The target was the small subunit of exodeoxyribonuclease 7 from Rickettsia africae: MTNTKTLEANISFEEALKELEEIVKKIDKGQESLETAVNSFERGILLKNHCEKKLKEARLKIEKITKLADSTVVLEEMEV

The starting design was a 74-residue helical minibinder: SKLSREEKKALLIEFMSIHDELYEKGYLDEDDARDLAKLIIKPMLKINDKEELKEAVKEAIEEVVEERKKRLNQ

Modelled complex:
């Protein structure tokens, strides 16, 4: 049972980004009460942070692969 | 200048990022965080000029942060 102040750890990047975009659209329309819009704003922050976390995790995996490739290239140059 | 719908959405996300940074750095407690969110959303709904909206949000941030500083110095 997830409320507007908490976020399930299992939500995917794509699901979080889609919900963030829906929240931003809802706030811009201005059809909800101020209190509801504030709750959406706070959830938007959680979703934004989740997206950033997923991107950081992906970047770290790429950096590990790059370091392995660099190490292989250095060894080849030393043998030549 | 008059804000497009896409510009308003981009600014809202930027304001969320600023709000979150202020909260994480300890400039806002939970009550201040909700107050600031209200003070961001209200001008977002009323102001269609980009510079006017940015100024209104900047002033809201300054007011909330300065009031918290006063409470902490008591």

The site was a largely helical surface with a hydrophobic centre, formed by target Val24, Ile27, Leu34, Ala37, Val38, Phe41 and Ile45. Around it lay the target's polar Asp28, Asn39, Glu42, Lys48 and Asn49, and a loop containing Gly30 and Glu32. The binder surrounded target Phe41 with Leu12, Met16 and His19 from its helix 1 and Ala37, Ile40 and Ile41 from its helix 2.

Each step introduced substitutions into the incumbent, the best design so far. All structures and outcomes were predicted by computation and judged at the interface, not measured.

The first step's variant, K38A with L45R, showed slightly better predicted binding. On binder helix 2, Leu45 had simply rested against target Gly30. Arginine kept that contact and hydrogen-bonded to the backbone of target Ile27 and Glu32, plausibly because a helix end and a loop leave carbonyl groups free. Binder Ala38 still touched target Leu34 but fell short of Val38. Both substitutions were carried forward.

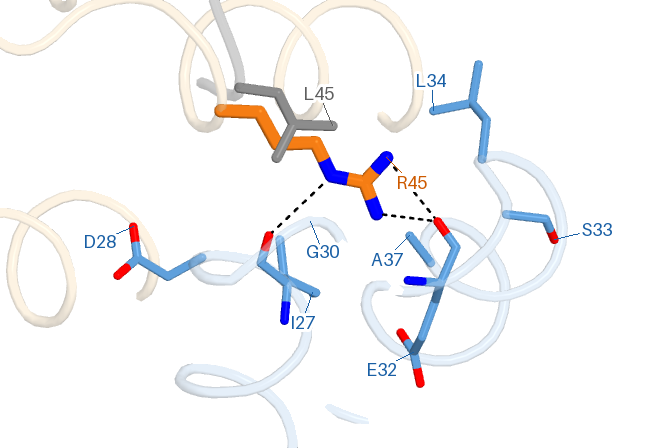
L45R beside target Ile27, Gly30 and Glu32, with the old side chain gray, the new one orange and target residues blue. These views use one predicted model apiece and draw its polar contacts as dashes; the text goes by what most predictions agree on, which may be fewer bonds.

With R5H and D20V, both in helix 1, the binder was expected to bind less tightly. Valine at position 20 preserved packing on target Ile45 but could not replace the aspartate's hydrogen bond to target Asn49, a possible source of the loss. Binder His5 lay against target Lys25, whereas arginine had grazed target Asp28.

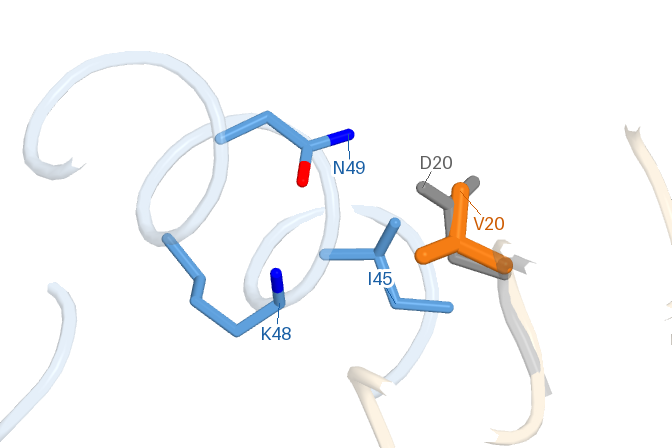
D20V with target Ile45, Lys48 and Asn49.

The modelled affinity of the A38K and R45K variant, set against the incumbent, came out behind. Binder Lys38 regained target Val38 and formed a salt bridge with target Glu35, but binder Lys45 made none of the arginine's backbone hydrogen bonds. Positive charge alone seemed insufficient beside the loop.

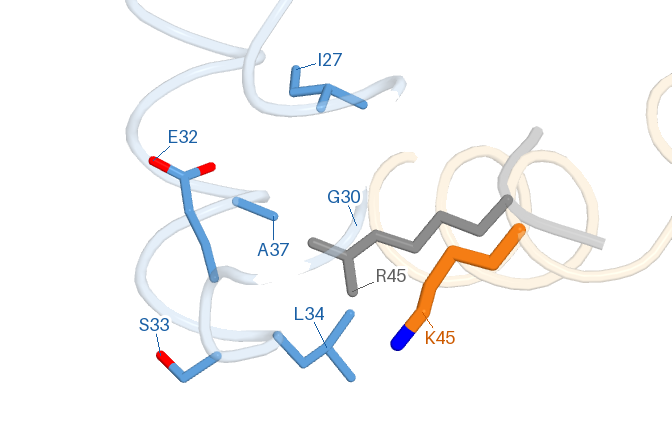
R45K near target Ile27, Gly30 and Glu32.

The M16L, D20Y, R34Y and I41F variant was predicted to show far weaker binding than the incumbent. In the binder, Met16 and Ile41 had covered much of the hydrophobic centre, while Asp20 and Arg34 had hydrogen-bonded to its rim. The variant could not be placed reliably on the target, so no single substitution could be blamed.

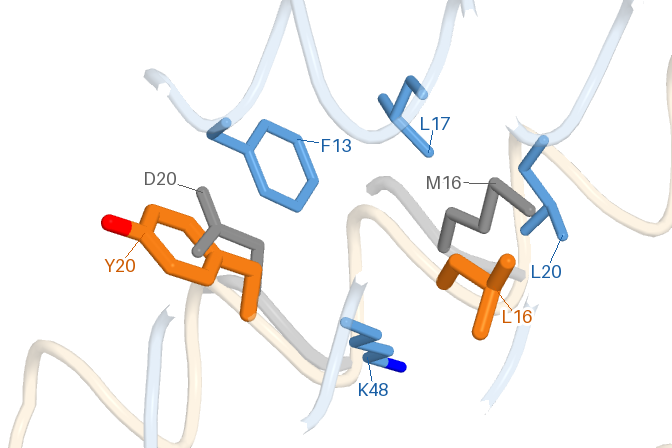
M16L and D20Y, with the old binder overlaid on the new pose, near target Phe13, Leu17, Leu20 and Lys48.

The next step evaluated I40M and R45H. In the prediction, this binder probably bound more weakly than the incumbent. Binder Met40 stayed on target Phe41, and His45 bonded to the target backbone at Ile27 and Asp28 rather than Ile27 and Glu32. Lost packing of binder Ile13 on target Val24 and binder Ile41 on target Leu34 may have contributed.

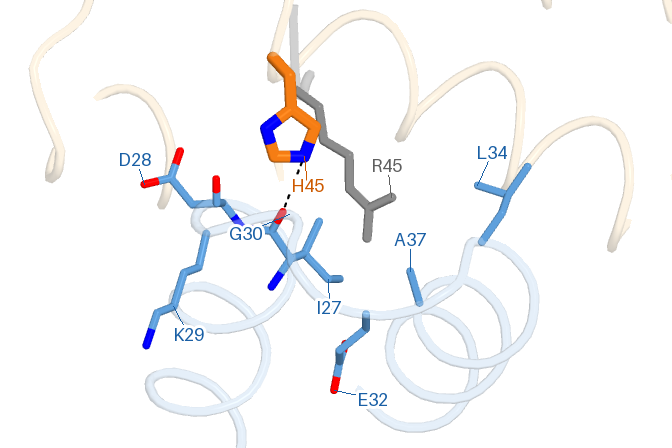
R45H beside target Ile27, Asp28, Gly30 and Glu32.

The S17Y and H19W variant showed much poorer computed binding. Both aromatic rings extended the reach of binder helix 1, Tyr17 hydrogen-bonding to target Glu52 and Trp19 touching target Glu42. Yet binder Lys8, Ile13 and Met16 lost contacts with target Asp28, Val24 and Gly44, respectively. The added bulk may have unseated the rest of the helix.

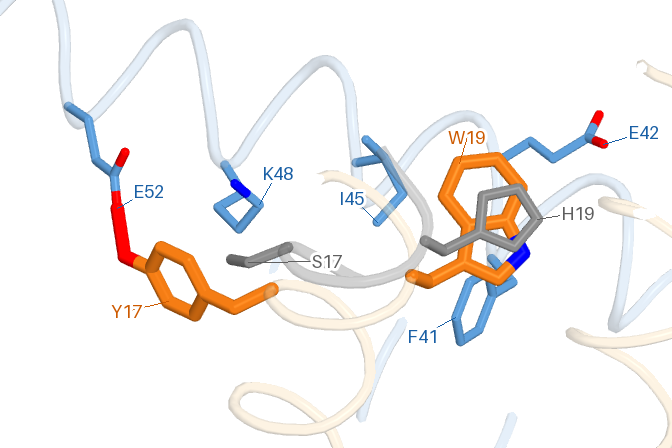
H19W and S17Y with target Phe41, Glu42, Ile45, Lys48 and Glu52.

With H19N and A38K, the binder was expected to bind less tightly. Its Asn19 retained the histidine's contacts with target Phe41 and Ile45, and its Lys38 reached target Val38. However, binder Arg34 and Ala37 both came away from that valine, suggesting that the new packing came at the expense of the old.

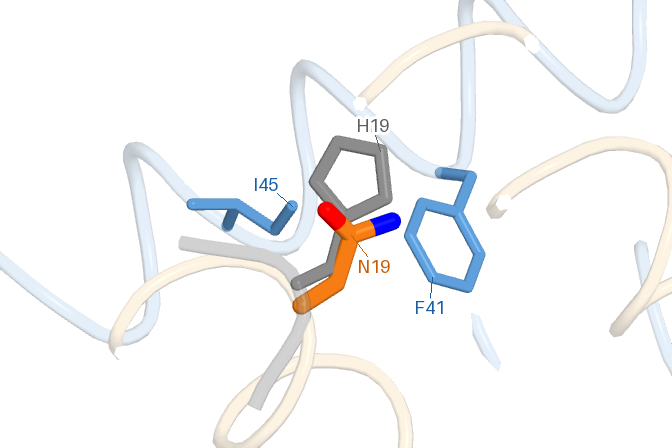
H19N against target Phe41 and Ile45.

For A38I with R45Q, predicted affinity came out about even with the incumbent, which was retained. Binder Gln45 kept the backbone hydrogen bond to target Ile27, though not to Glu32. Binder Ile38 gained target Val38 as binder Ala37 lost it. Gains and losses may have cancelled.

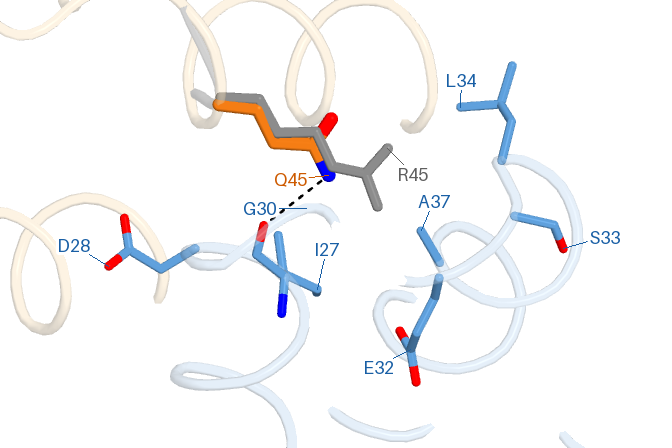
R45Q near target Ile27, Gly30 and Glu32.

The F15E, S17E, D20N and I41L variant was predicted to show weaker binding than the incumbent. Binder Leu41 missed target Ile27 and Leu34, which isoleucine had reached, and binder Glu17 brought a negative charge close to target Glu52. Either could have been costly. Binder Asn20 preserved the hydrogen bond to target Asn49, while position 15 remained at the margin of the interface.

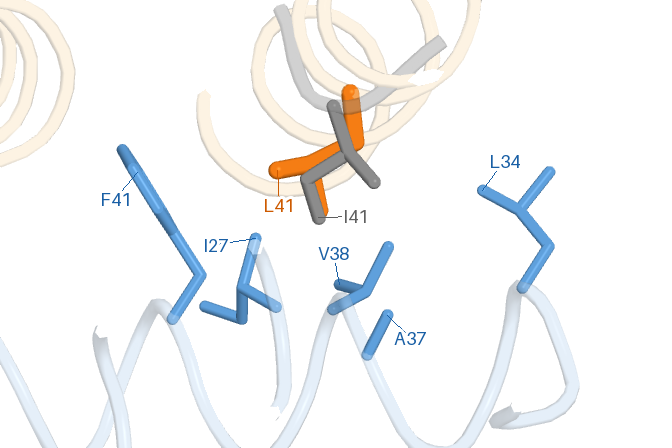
I41L among target Ile27, Leu34, Ala37, Val38 and Phe41.

I40A and R45M were evaluated next, and this binder was computed to bind far more weakly than the incumbent. Its Ala40 was too short to hold target Phe41. Its Met45 lay against target Gly30 and Ala37 but had no side-chain donor for the backbone. Helix 2 thus lost hydrophobic packing and polar anchoring together, and both probably mattered.

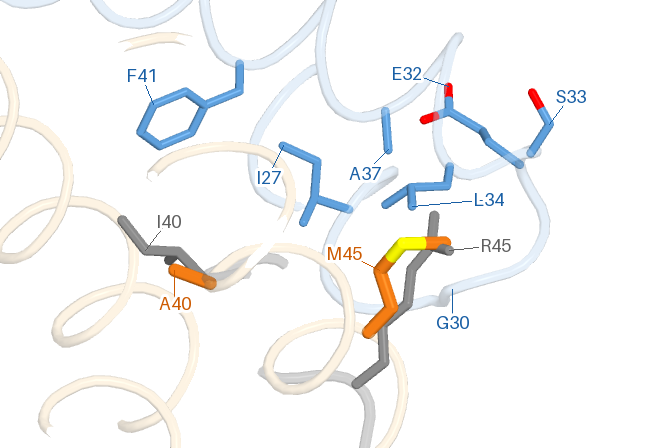
R45M and I40A with target Ile27, Gly30, Glu32, Ala37 and Phe41.

The K8R, M16D, A38I and R45H variant showed far poorer predicted binding, and no dependable binding mode emerged. Binder Met16 had lain across target Phe41, Gly44, Ile45 and Lys48. Burying a carboxylate on such a largely nonpolar surface is expensive, making M16D a likely culprit, although it was not tested alone.

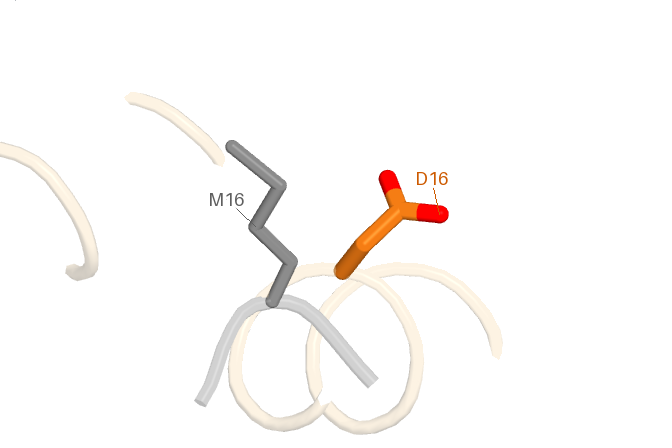
M16D, with the old binder overlaid on the new pose and no target residue near enough to draw.

With S17H and R34N, the binder was expected to bind much less tightly, and its position on the target was uncertain. Binder Arg34 had packed against target Val38 and Glu42, hydrogen-bonded to Asn39 and paired its charge with Glu42. Short, neutral asparagine could hardly do all this, though the histidine replacing binder Ser17, previously against target Lys48, may also have interfered.

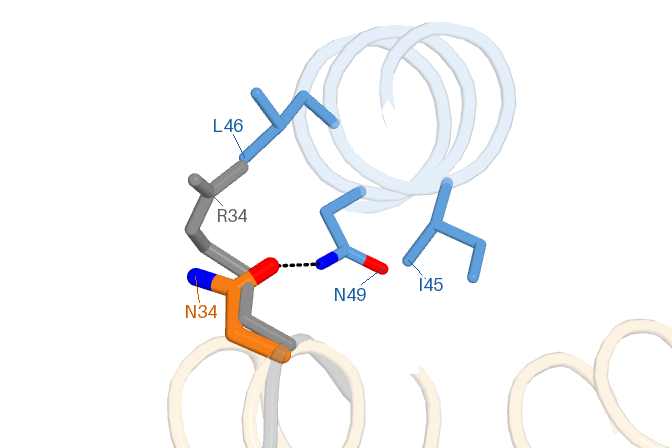
R34N, with the old binder overlaid on the new pose, near target Ile45, Leu46 and Asn49.

The modelled affinity of the K9R and K69R variant came out ahead of the incumbent. On binder helix 1, Lys9 had touched only target Val24. Arginine also reached target Lys25, despite the like charge, and took over the salt bridge to target Asp28 from binder Lys8. Position 69 in binder helix 3 made no lasting contact either way, so K9R was the likelier contributor. Both substitutions were carried forward.

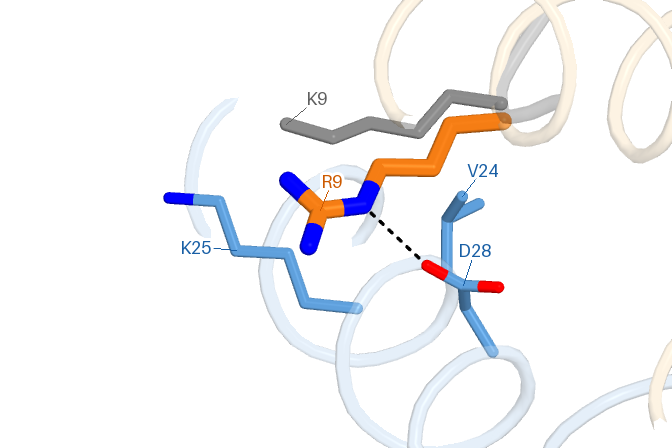
K9R with target Val24, Lys25 and Asp28.

The K8R and D32A variant was predicted to bind on par with the new incumbent and was not kept. Binder Arg8 formed a salt bridge to target Asp28, but binder Arg9 switched from that residue to target Glu21, apparently an even trade. Binder position 32 stayed off the target.

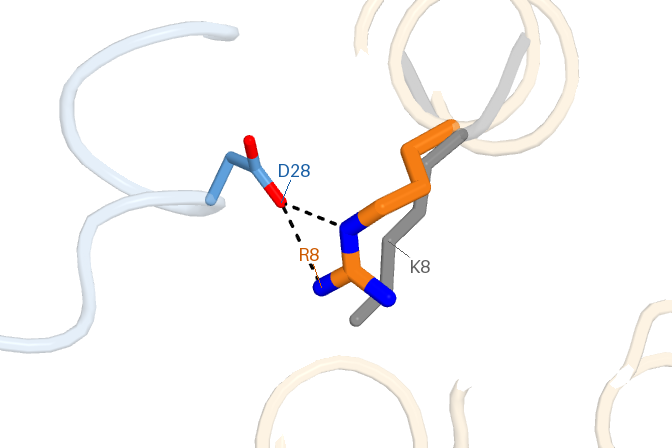
K8R beside target Asp28.

The following step evaluated A38L and K42A, and this binder was computed to bind more weakly than the incumbent. Its Leu38 added contact with target Val38, but Ala42 lost the lysine's packing on target Leu34, as did binder Ile41. Uncovering that leucine may have outweighed the gain.

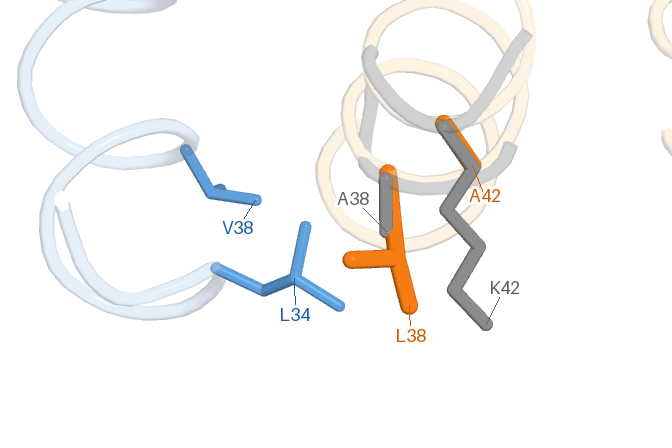
A38L and K42A with target Leu34 and Val38.

The K8R, E30D, D35E and K42L variant showed better predicted binding. This time binder Arg8 paired with target Asp28 without displacing binder Arg9. Binder Leu42 replaced lysine against target Leu34, offering it a fully nonpolar partner, although binder Ile41 lost touch with target Ile27. Binder positions 30 and 35 had no stable target contacts before or after. Arg8 and Leu42 were thus plausible contributors, but neither was isolated. All four substitutions entered the incumbent.

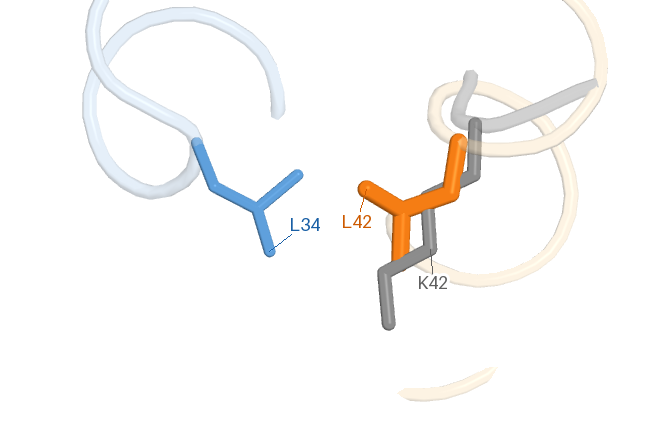
K42L against target Leu34.

With K25N and K50R, the binder was expected to bind about as tightly as before, and the incumbent stood. These positions, in binder helices 1 and 3, did not engage the target with either side chain, consistent with the lack of effect.

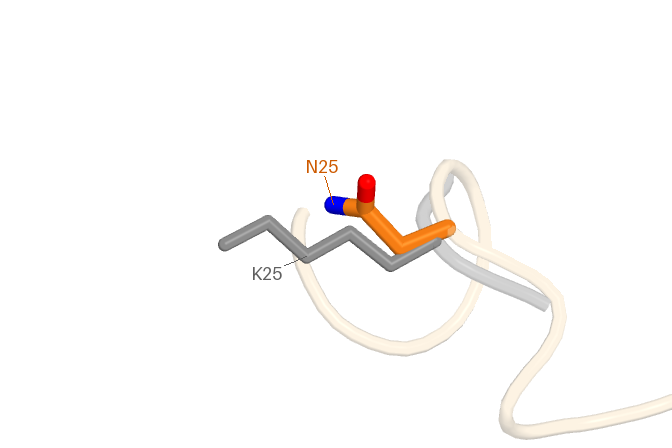
K25N, with no target residue near enough to draw.

When H19N and A38K were applied to this incumbent, computed affinity came out roughly even, and they were not adopted. Binder Asn19 held target Phe41 but lost Ile45, while binder Lys38, like alanine, touched only target Leu34. The same pair had been unfavorable earlier. Here binder Arg34 and Ala37 did not lose target Val38, which might explain the difference.

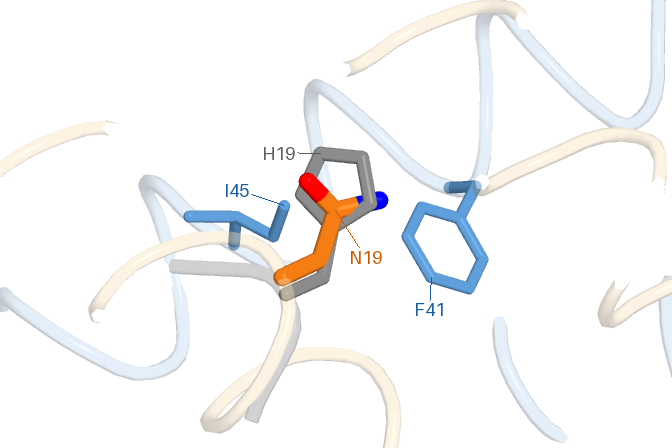
H19N beside target Phe41 and Ile45.

The D31L and A38K variant was predicted to show weaker binding than the incumbent. Binder position 31 remained clear of the target and position 38 still touched target Leu34, so the local contacts offered no explanation. Farther away, binder Arg9 lost its salt bridge to target Asp28, a possible indirect cost.

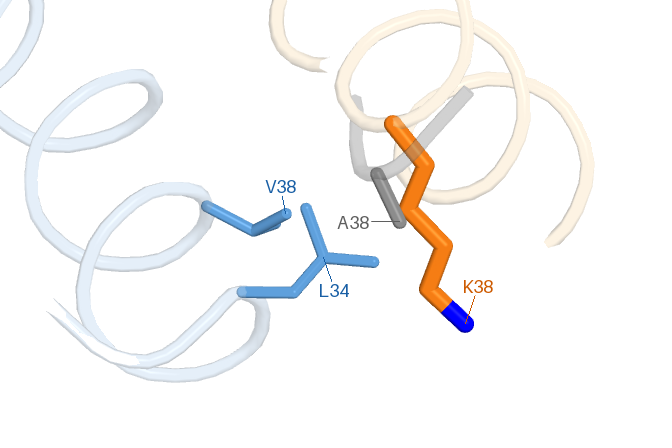
A38K with target Leu34 and Val38.

The best design overall carried K8R, K9R, E30D, D35E, K38A, K42L, L45R and K69R: SKLSREERRALLIEFMSIHDELYEKGYLDDDDARELAALIILPMRKINDKEELKEAVKEAIEEVVEERRKRLNQ

It was predicted to bind far better than the starting design, with moderate confidence in the modelled interface.

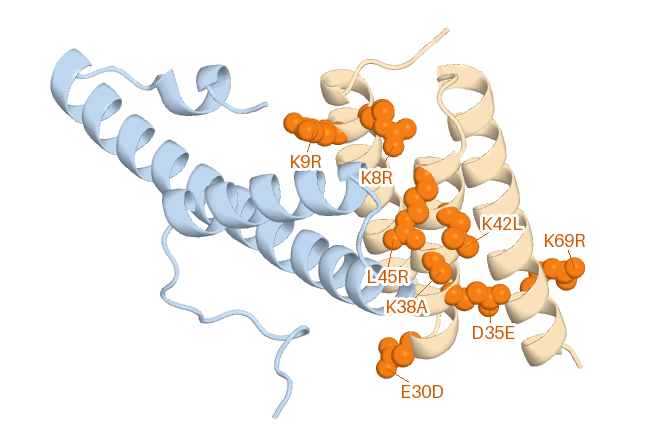
The final complex, with the target pale blue, the binder pale orange and side chains that differ from the start shown as orange spheres.

Because substitutions always came in groups, the preferences at individual positions remained inferences. At the centre, the predictions favored close hydrophobic packing: binder Leu12, Met16, Ile40 and Ile41 around target Phe41, with a small Ala38 and a nonpolar Leu42 against target Leu34. At the rim they favored arginine, at binder positions 8 and 9 for target Asp28, at 34 for target Asn39 and Glu42, and at 45 for the target's loop backbone, where glutamine was tolerated in one combination. A hydrogen-bonding side chain at binder position 20 appeared to suit target Asn49.

The predictions disfavored designs that put a charge at binder position 16, shortened positions 34, 40 or 42, replaced Ile41, or added bulk at 17 and 19. They favored keeping the hydrophobic centre covered while long, hydrogen-bonding side chains reached the acidic residues and exposed backbone around it.